# Side-chain replacements in a minibinder against peptidoglycan-N-acetylglucosamine deacetylase

The target is peptidoglycan-N-acetylglucosamine deacetylase.

Target sequence: MSFYWIKTNALIKTYFSNYIWDLPNKNNCIYLTFDDGPTPEITEWVLELLKKENIKATFFCIGKNIQAQPELFKQLVNEGHTVGNHTNDHYNGWKNSEEIYLENTKKCDAIISQNTGKQPYLFRPPYGRIKKGQAKKIKELGYKIIMWDVLSADFDTQITPEKCLNNVISSVQSGSIIVFHDSLKAEKNLKYALPKTIDYLKQKGFTFEVIPR

Starting binder sequence: MSEIENLEPLSKEFKRLMARAIKLAVRQGSLAEHKALLREFNEFFKRNGRKTISFKTFMADMAQFYEIFKNQ

In silico complex, binder last:
Amino acid sequence: MSFYWIKTNALIKTYFSNYIWDLPNKNNCIYLTFDDGPTPEITEWVLELLKKENIKATFFCIGKNIQAQPELFKQLVNEGHTVGNHTNDHYNGWKNSEEIYLENTKKCDAIISQNTGKQPYLFRPPYGRIKKGQAKKIKELGYKIIMWDVLSADFDTQITPEKCLNNVISSVQSGSIIVFHDSLKAEKNLKYALPKTIDYLKQKGFTFEVIPR
Amino acid sequence: MSEIENLEPLSKEFKRLMARAIKLAVRQGSLAEHKALLREFNEFFKRNGRKTISFKTFMADMAQFYEIFKNQ
């Protein structure tokens, strides 16, 4: 079982203050984010739901998945969503040298740039796992390193879809960066929890924005 | 504790402070104990070039730790 946490406490945010965990605001604004896409059918389903709900979100894409699905990636961008870098091969920063990790990140950077004509500026480390030296080099490339306030854990096949939903709705607040996954592994939990999360947040008066530059 | 301990790389000092915070929250220790532990966190943060946190913010974290860990 991979290690993870749901809600990021202020002590952790303070210790790792060089990363962005939330975007505090007084406007009830929250930031939906999706990791691991684009994925055929699943990312399409997410995009259709977001369009129906009139929501823009931030997608941290895997470089090899962009190469496999370039038209789906272009659709995502054209529909007004923001994209970020999630490495080319979904590398674990704790298990890779600084050089290997940076090379993999740069490969994804180039793929995003080639497909958008714009240089990406948002990065999220796979698994939330990054070393200090890796983070320094990635920030030197011009990236903001985006972590999270609330993790749905939709990728975890050992939790119920209802638990996935509760992870989000019990923890969300103004400024929350919320993580879902538009991936095959997360599909069951994602398709249950995401529509209900959106309905809940709208009912509570939250608005949705992309993570800004 | 396992969720917290998975944040690598963490210093040994920070891990010890976090463990103390969780234990203090679960046993619902005194206000004075909370203020003293917060001072230790803020001294650690200052030495490491971080901003300090307020007592209000710390107590919100401690309430969260209680809810998460009270049955463990």

All structures and binding outcomes described here are computed predictions, not measurements.

## Candidate 1: p.Glu5Asp and p.Glu8Asp

The main point about p.Glu5Asp with p.Glu8Asp is that the pair weakens the predicted interaction. Both binder loop residues keep their charge but lose a methylene group. Glu8 rests against target Trp94, whereas Asp8 finds no lasting partner, and position 5 has none in either form. The binder also shifts, and the cost cannot be assigned to either replacement. The starting design remains the reference, the design against which the next candidate is compared.

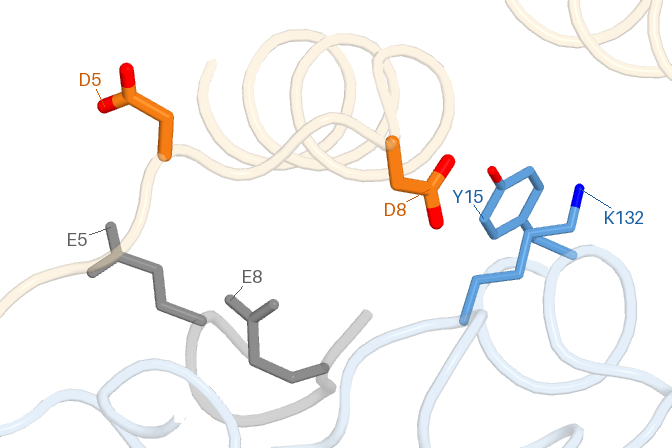
Replacements p.Glu5Asp and p.Glu8Asp with target Tyr15 and Lys132, the old binder overlaid on the new pose, with old side chains gray, new ones orange and target residues blue. Dashes in these pictures mark polar contacts in a single prediction; only those that persist from model to model count as bonds in the text.

## Candidate 2: p.Leu7Met and p.Asp61Val

Following p.Leu7Met and p.Asp61Val, the binder is expected to bind less tightly. It adopts a different pose, and Met7 lacks the contact that Leu7 makes with target Trp5. In binder helix 3, Asp61 hydrogen-bonds to the backbone of target Ala10 and Leu11. Valine touches target Asn9 and Leu11, but its side chain cannot form such bonds, a plausible source of the loss. The reference stands.

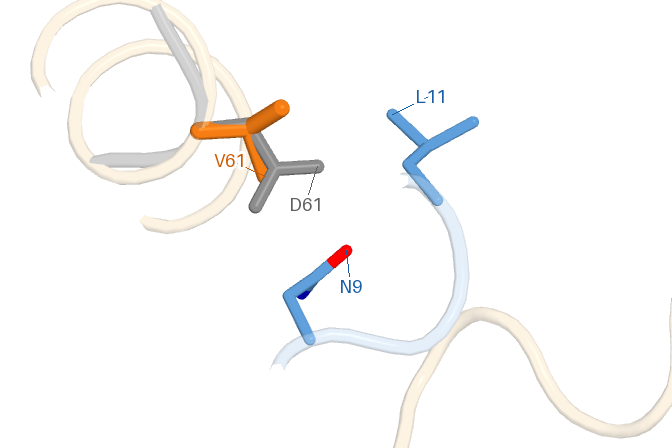
Replacement p.Asp61Val with target Asn9 and Leu11, the old binder overlaid on the new pose.

## Candidate 3: p.Leu7Met and p.Ile68Gln

Against the reference, the variant with p.Leu7Met and p.Ile68Gln wins on predicted affinity by a wide margin. Met7 leaves target Trp5 and only grazes target Phe16 and Trp94. In helix 3, Gln68 lies against target Trp5 where Ile68 has no stable contact, and binder Gln64 gains a hydrogen bond to the backbone of target Lys7. Closer engagement of this helix may explain the gain, although neither replacement is tested alone. Both are carried forward.

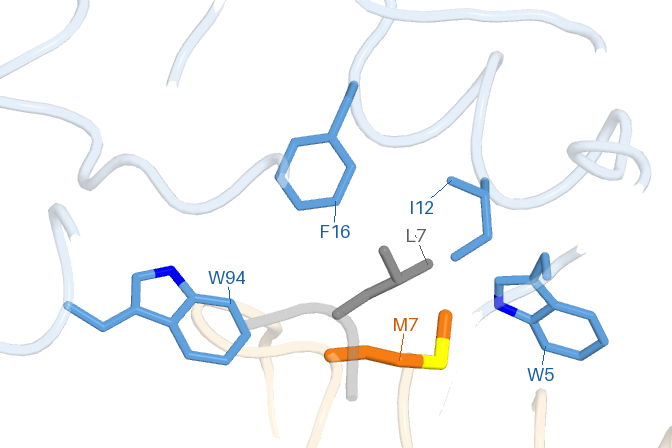
Replacement p.Leu7Met with target Trp5, Ile12, Phe16 and Trp94.

## Candidate 4: p.Met18Ile and p.Phe58Ile

For p.Met18Ile with p.Phe58Ile, the computed verdict is greatly weakened binding. In the reference, Met18 in helix 1 covers target Leu11 and Ile12, and Phe58 in helix 3 meets the same leucine. Branched, shorter isoleucines may fit this hydrophobic patch poorly, but the candidate cannot be placed reliably, so its contacts are unknown. Neither replacement is kept.

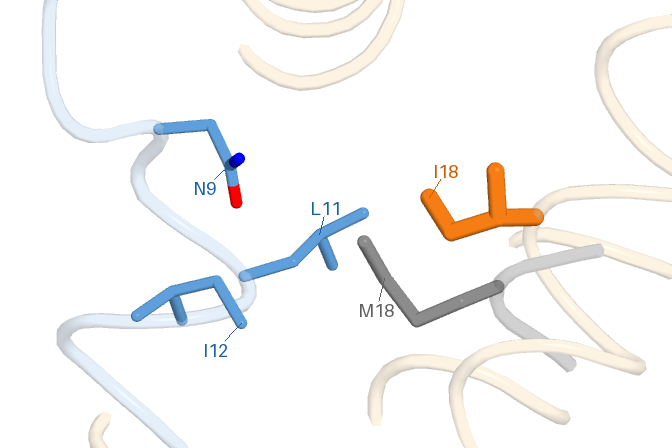
Replacement p.Met18Ile with target Asn9, Leu11 and Ile12, the variant overlaid on the earlier pose.

## Candidate 5: p.Phe44Asp and p.Asp61Lys

The essential effect of p.Phe44Asp with p.Asp61Lys is a much weaker modelled interaction. The first puts a charge in helix 2 where a ring lies against target Tyr15. The second reverses the charge facing the backbone of target Ala10 and Leu11. Either could be disruptive, but no dependable pose emerges to show how. The reference is unchanged.

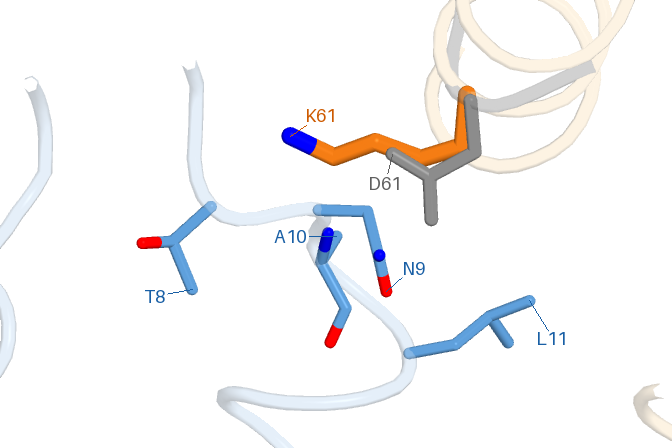
Replacement p.Asp61Lys with target Thr8, Asn9, Ala10 and Leu11, the variant overlaid on the earlier pose.

## Candidate 6: p.Glu8Asp and p.Lys15Tyr

After p.Glu8Asp and p.Lys15Tyr, the binder is predicted to bind more tightly. Position 8 gives up target Trp94 and merely brushes target Tyr15. In helix 1, binder Lys15 has no regular partner, but the new tyrosine meets target Phe16, an aromatic pairing that may help. As the pose shifts, binder Glu3 reaches target Trp94 and forms a salt bridge with target Arg129, and binder Ser11 adds a hydrogen bond to target Tyr15. Binder Pro9 and Leu10 lose some packing. This candidate becomes the reference.

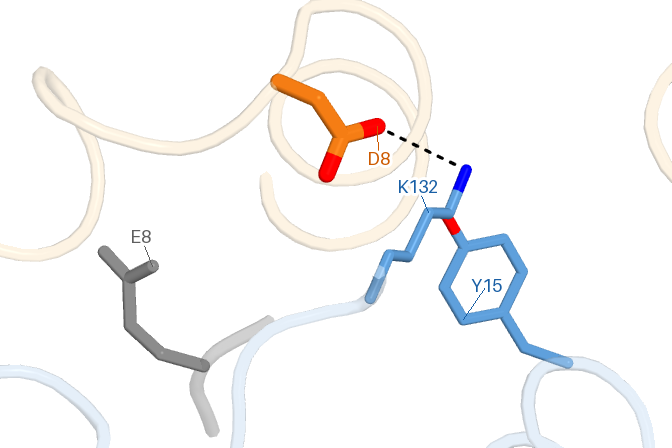
Replacement p.Glu8Asp with target Tyr15 and Lys132, the old binder overlaid on the new pose.

## Candidate 7: p.Met7Leu and p.Leu10Pro

The variant with p.Met7Leu and p.Leu10Pro beats the reference on computed affinity. Position 7, by now against target Trp94, keeps that contact, while Pro10 only skims target Tyr15, which Leu10 contacts more fully. The gains lie elsewhere: binder Ile4 and Tyr15 reach target Trp94, and binder Phe14 reaches target Phe16, although binder Gln68 leaves target Trp5. Proline restricts the backbone and may help set the start of helix 1. Both replacements are retained.

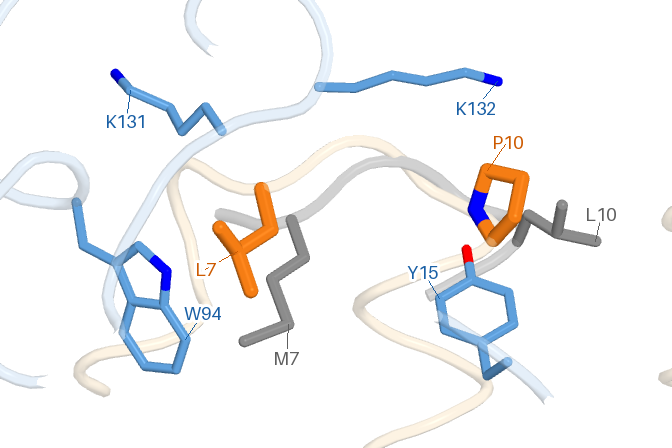
Replacements p.Met7Leu and p.Leu10Pro with target Tyr15, Trp94, Lys131 and Lys132.

## Candidate 8: p.Tyr15Asn and p.Met18Ile

For p.Tyr15Asn with p.Met18Ile, the prediction is weaker binding. Small, polar Asn15 loses the ring's contacts with target Phe16 and Trp94, and Ile18 keeps target Trp5 and Leu11 but misses Ile12. The binder shifts, so that its Glu3 and Ile4 disengage while its Pro9 and Pro10 gain contacts. Poorer hydrophobic coverage by helix 1 is a likely cause. The reference stays.

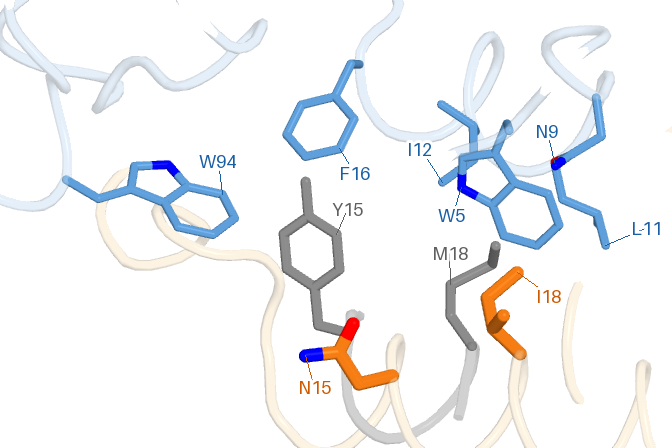
Replacements p.Met18Ile and p.Tyr15Asn with target Trp5, Leu11, Ile12, Phe16 and Trp94.

## Candidate 9: p.Pro10Tyr and p.Gln72Asp

The point to note about p.Pro10Tyr with p.Gln72Asp is that the predicted interaction stays about the same. Despite its size, Tyr10 only grazes target Tyr15, as proline does. At the binder's C terminus, Asp72 drops the contact with target Met1. Both positions appear peripheral, and neither replacement is adopted.

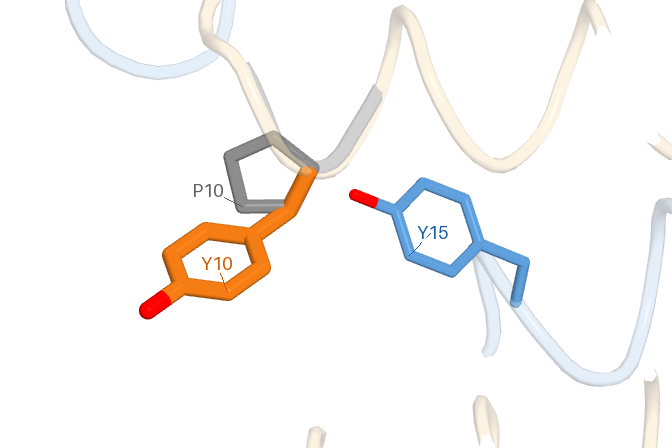
Replacement p.Pro10Tyr with target Tyr15.

## Candidate 10: p.Met18Tyr and p.Asp61Met

With p.Met18Tyr and p.Asp61Met, the binder is expected to hold the target less tightly. Tyr18 keeps target Leu11 and Ile12 and hydrogen-bonds to target Asn9, but loses target Trp5. Met61 touches target Asn9 and Leu11 without aspartate's bonds to the backbone, and binder Gln64 releases target Lys7. The new hydrogen bond apparently cannot offset these losses. The reference is retained.

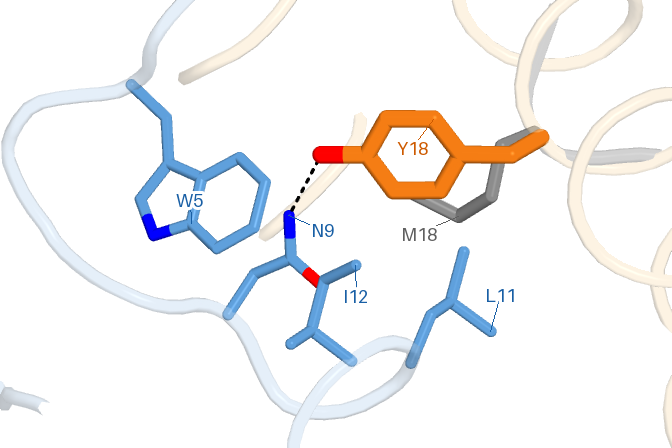
Replacement p.Met18Tyr with target Trp5, Asn9, Leu11 and Ile12.

## Candidate 11: p.Asp8Glu and p.Asp61Leu

Against the reference, the variant with p.Asp8Glu and p.Asp61Leu loses heavily on predicted affinity. Glu8 settles against target Lys132, which Asp8 scarcely reaches. Leu61 resembles aspartate in shape but is nonpolar, and the hydrogen bonds to target Ala10 and Leu11 vanish, as does that from binder Gln64 to target Lys7. This suggests that filling the space at position 61 is not enough. The candidate is set aside.

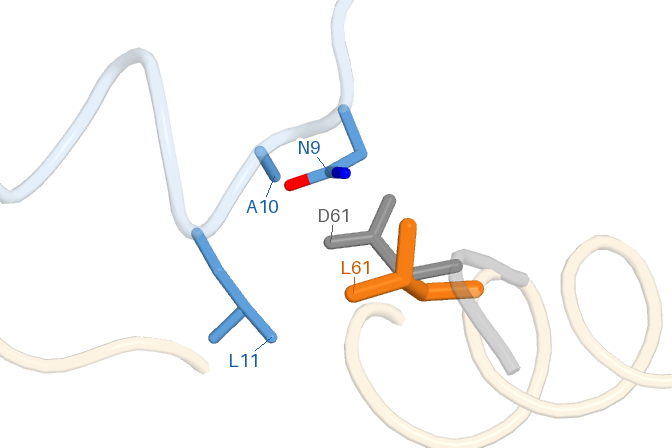
Replacement p.Asp61Leu with target Asn9, Ala10 and Leu11.

## Candidate 12: p.Glu3Leu and p.Gln68Tyr

For p.Glu3Leu with p.Gln68Tyr, computed binding is essentially unchanged. In the N-terminal loop, Leu3 forfeits the salt bridge to target Arg129 but lies against target Trp94 and Lys95. Tyr68 trades a hydrogen bond to the backbone of target Tyr4 for bonds to that of Ile6 and Lys7, and contacts target Trp5 and Ile6. Gains and losses may cancel, or both may be small. The reference stands.

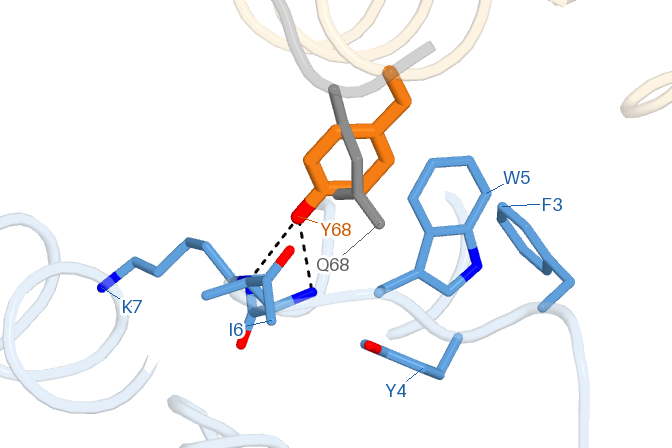
Replacement p.Gln68Tyr with target Phe3, Tyr4, Trp5, Ile6 and Lys7.

## Candidate 13: p.Tyr15Phe and p.Lys51Glu

The notable feature of p.Tyr15Phe with p.Lys51Glu is that it leaves the modelled interaction much as it is. Binder Phe15 preserves the contacts with target Phe16 and Trp94, implying that the hydroxyl is dispensable. Loop position 51 hardly reaches target Thr14 with either charge. Neither replacement is carried forward.

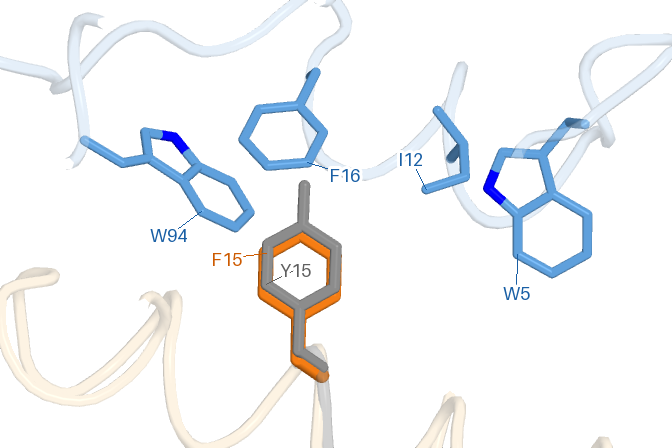
Replacement p.Tyr15Phe with target Trp5, Ile12, Phe16 and Trp94.

## Candidate 14: p.Tyr15Gln and p.Gln64Ser

Following p.Tyr15Gln and p.Gln64Ser, the binder is predicted to bind less tightly. Gln15 does not maintain contact with target Phe16 or Trp94, and binder Glu3 and Ile4 disengage, as they do with asparagine here. Ser64 loses the packing and hydrogen bond at target Lys7, probably because it is too short. Either loss could account for the result, and the reference is kept.

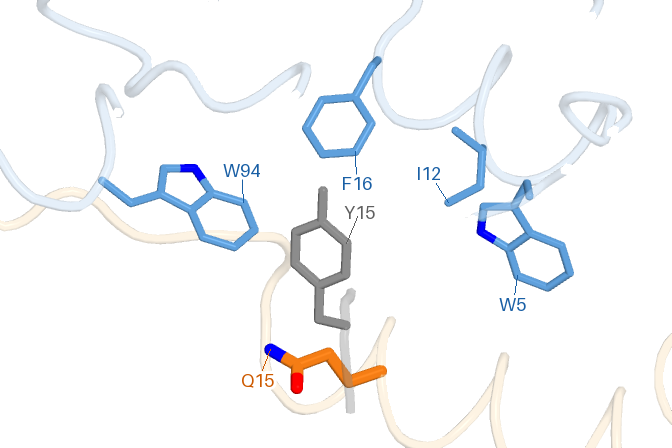
Replacement p.Tyr15Gln with target Trp5, Ile12, Phe16 and Trp94.

## Candidate 15: p.Ser11Ile and p.Asp61Tyr

The variant with p.Ser11Ile and p.Asp61Tyr falls far behind the reference on computed affinity. In helix 1, Ile11 still touches target Tyr15 but lacks serine's hydrogen bonds to it. Tyr61 bonds to target Asn9 through its own backbone, yet loses the bonds to target Ala10 and Leu11. Packing survives at both sites, which points to lost polar contacts as the likely cost. Neither replacement is kept.

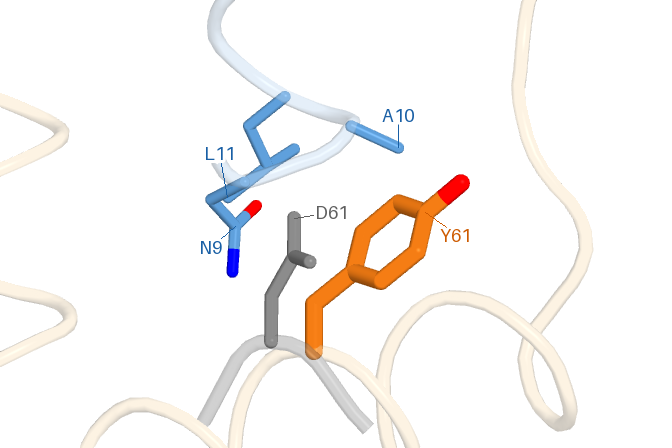
Replacement p.Asp61Tyr with target Asn9, Ala10 and Leu11.

## Candidate 16: p.Phe14Tyr and p.Gln64Arg

For p.Phe14Tyr with p.Gln64Arg, the modelled verdict is weakened binding. In helix 1, Tyr14 keeps the ring's contacts and adds a hydrogen bond to the backbone of target Ile12, while binder Met18 loses that residue. Arg64 remains against target Lys7 but no longer bonds to its backbone. A hydroxyl crowding a hydrophobic patch, or a positive charge beside lysine, may be unfavorable. The reference is unchanged.

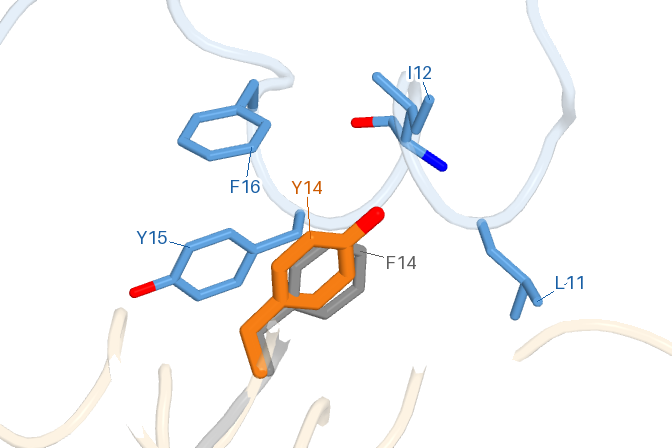
Replacement p.Phe14Tyr with target Leu11, Ile12, Tyr15 and Phe16.

## The design with p.Glu8Asp, p.Leu10Pro, p.Lys15Tyr and p.Ile68Gln

Candidate 7 is the best design overall and is predicted to bind far better than the start. Position 7 has returned to its original leucine.

Final binder sequence: MSEIENLDPPSKEFYRLMARAIKLAVRQGSLAEHKALLREFNEFFKRNGRKTISFKTFMADMAQFYEQFKNQ

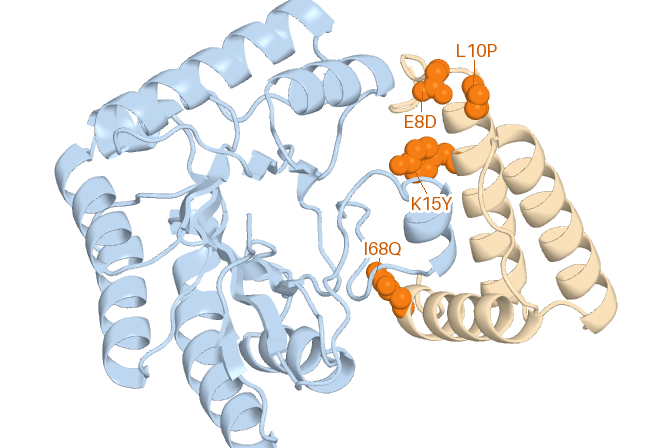
The final complex, with the target pale blue, the binder pale orange and side chains that differ from the start as orange spheres.

The predictions favor a hydrophobic surface around target Leu11, Ile12, Tyr15 and Phe16, supplied by binder Phe14, Met18, Phe41, Phe44, Phe45, Ile53, Phe58 and Phe65, although several of these are never varied. They also favor an aromatic ring, tyrosine or phenylalanine, at binder position 15 to span target Phe16 and Trp94.

Around this core, the preferred side chains make specific hydrogen bonds: binder Ser11 to target Tyr15, binder Gln64 to the backbone of target Lys7, and binder Asp61 to the backbone of target Ala10 and Leu11. The carboxylate probably caps exposed amide groups at the start of a target helix. Glutamine or tyrosine at binder position 68 engages the target's N-terminal loop, while binder positions 3, 10, 51 and 72 appear more tolerant.

The clearest change to avoid is removing binder Asp61, since every candidate lacking it has weaker predicted binding. The predictions also disfavor amide side chains at binder position 15, replacement of binder Ser11, Met18 or Gln64, and smaller or more polar groups in place of the core phenylalanines tested. Because the replacements come in pairs, each of these preferences remains an inference.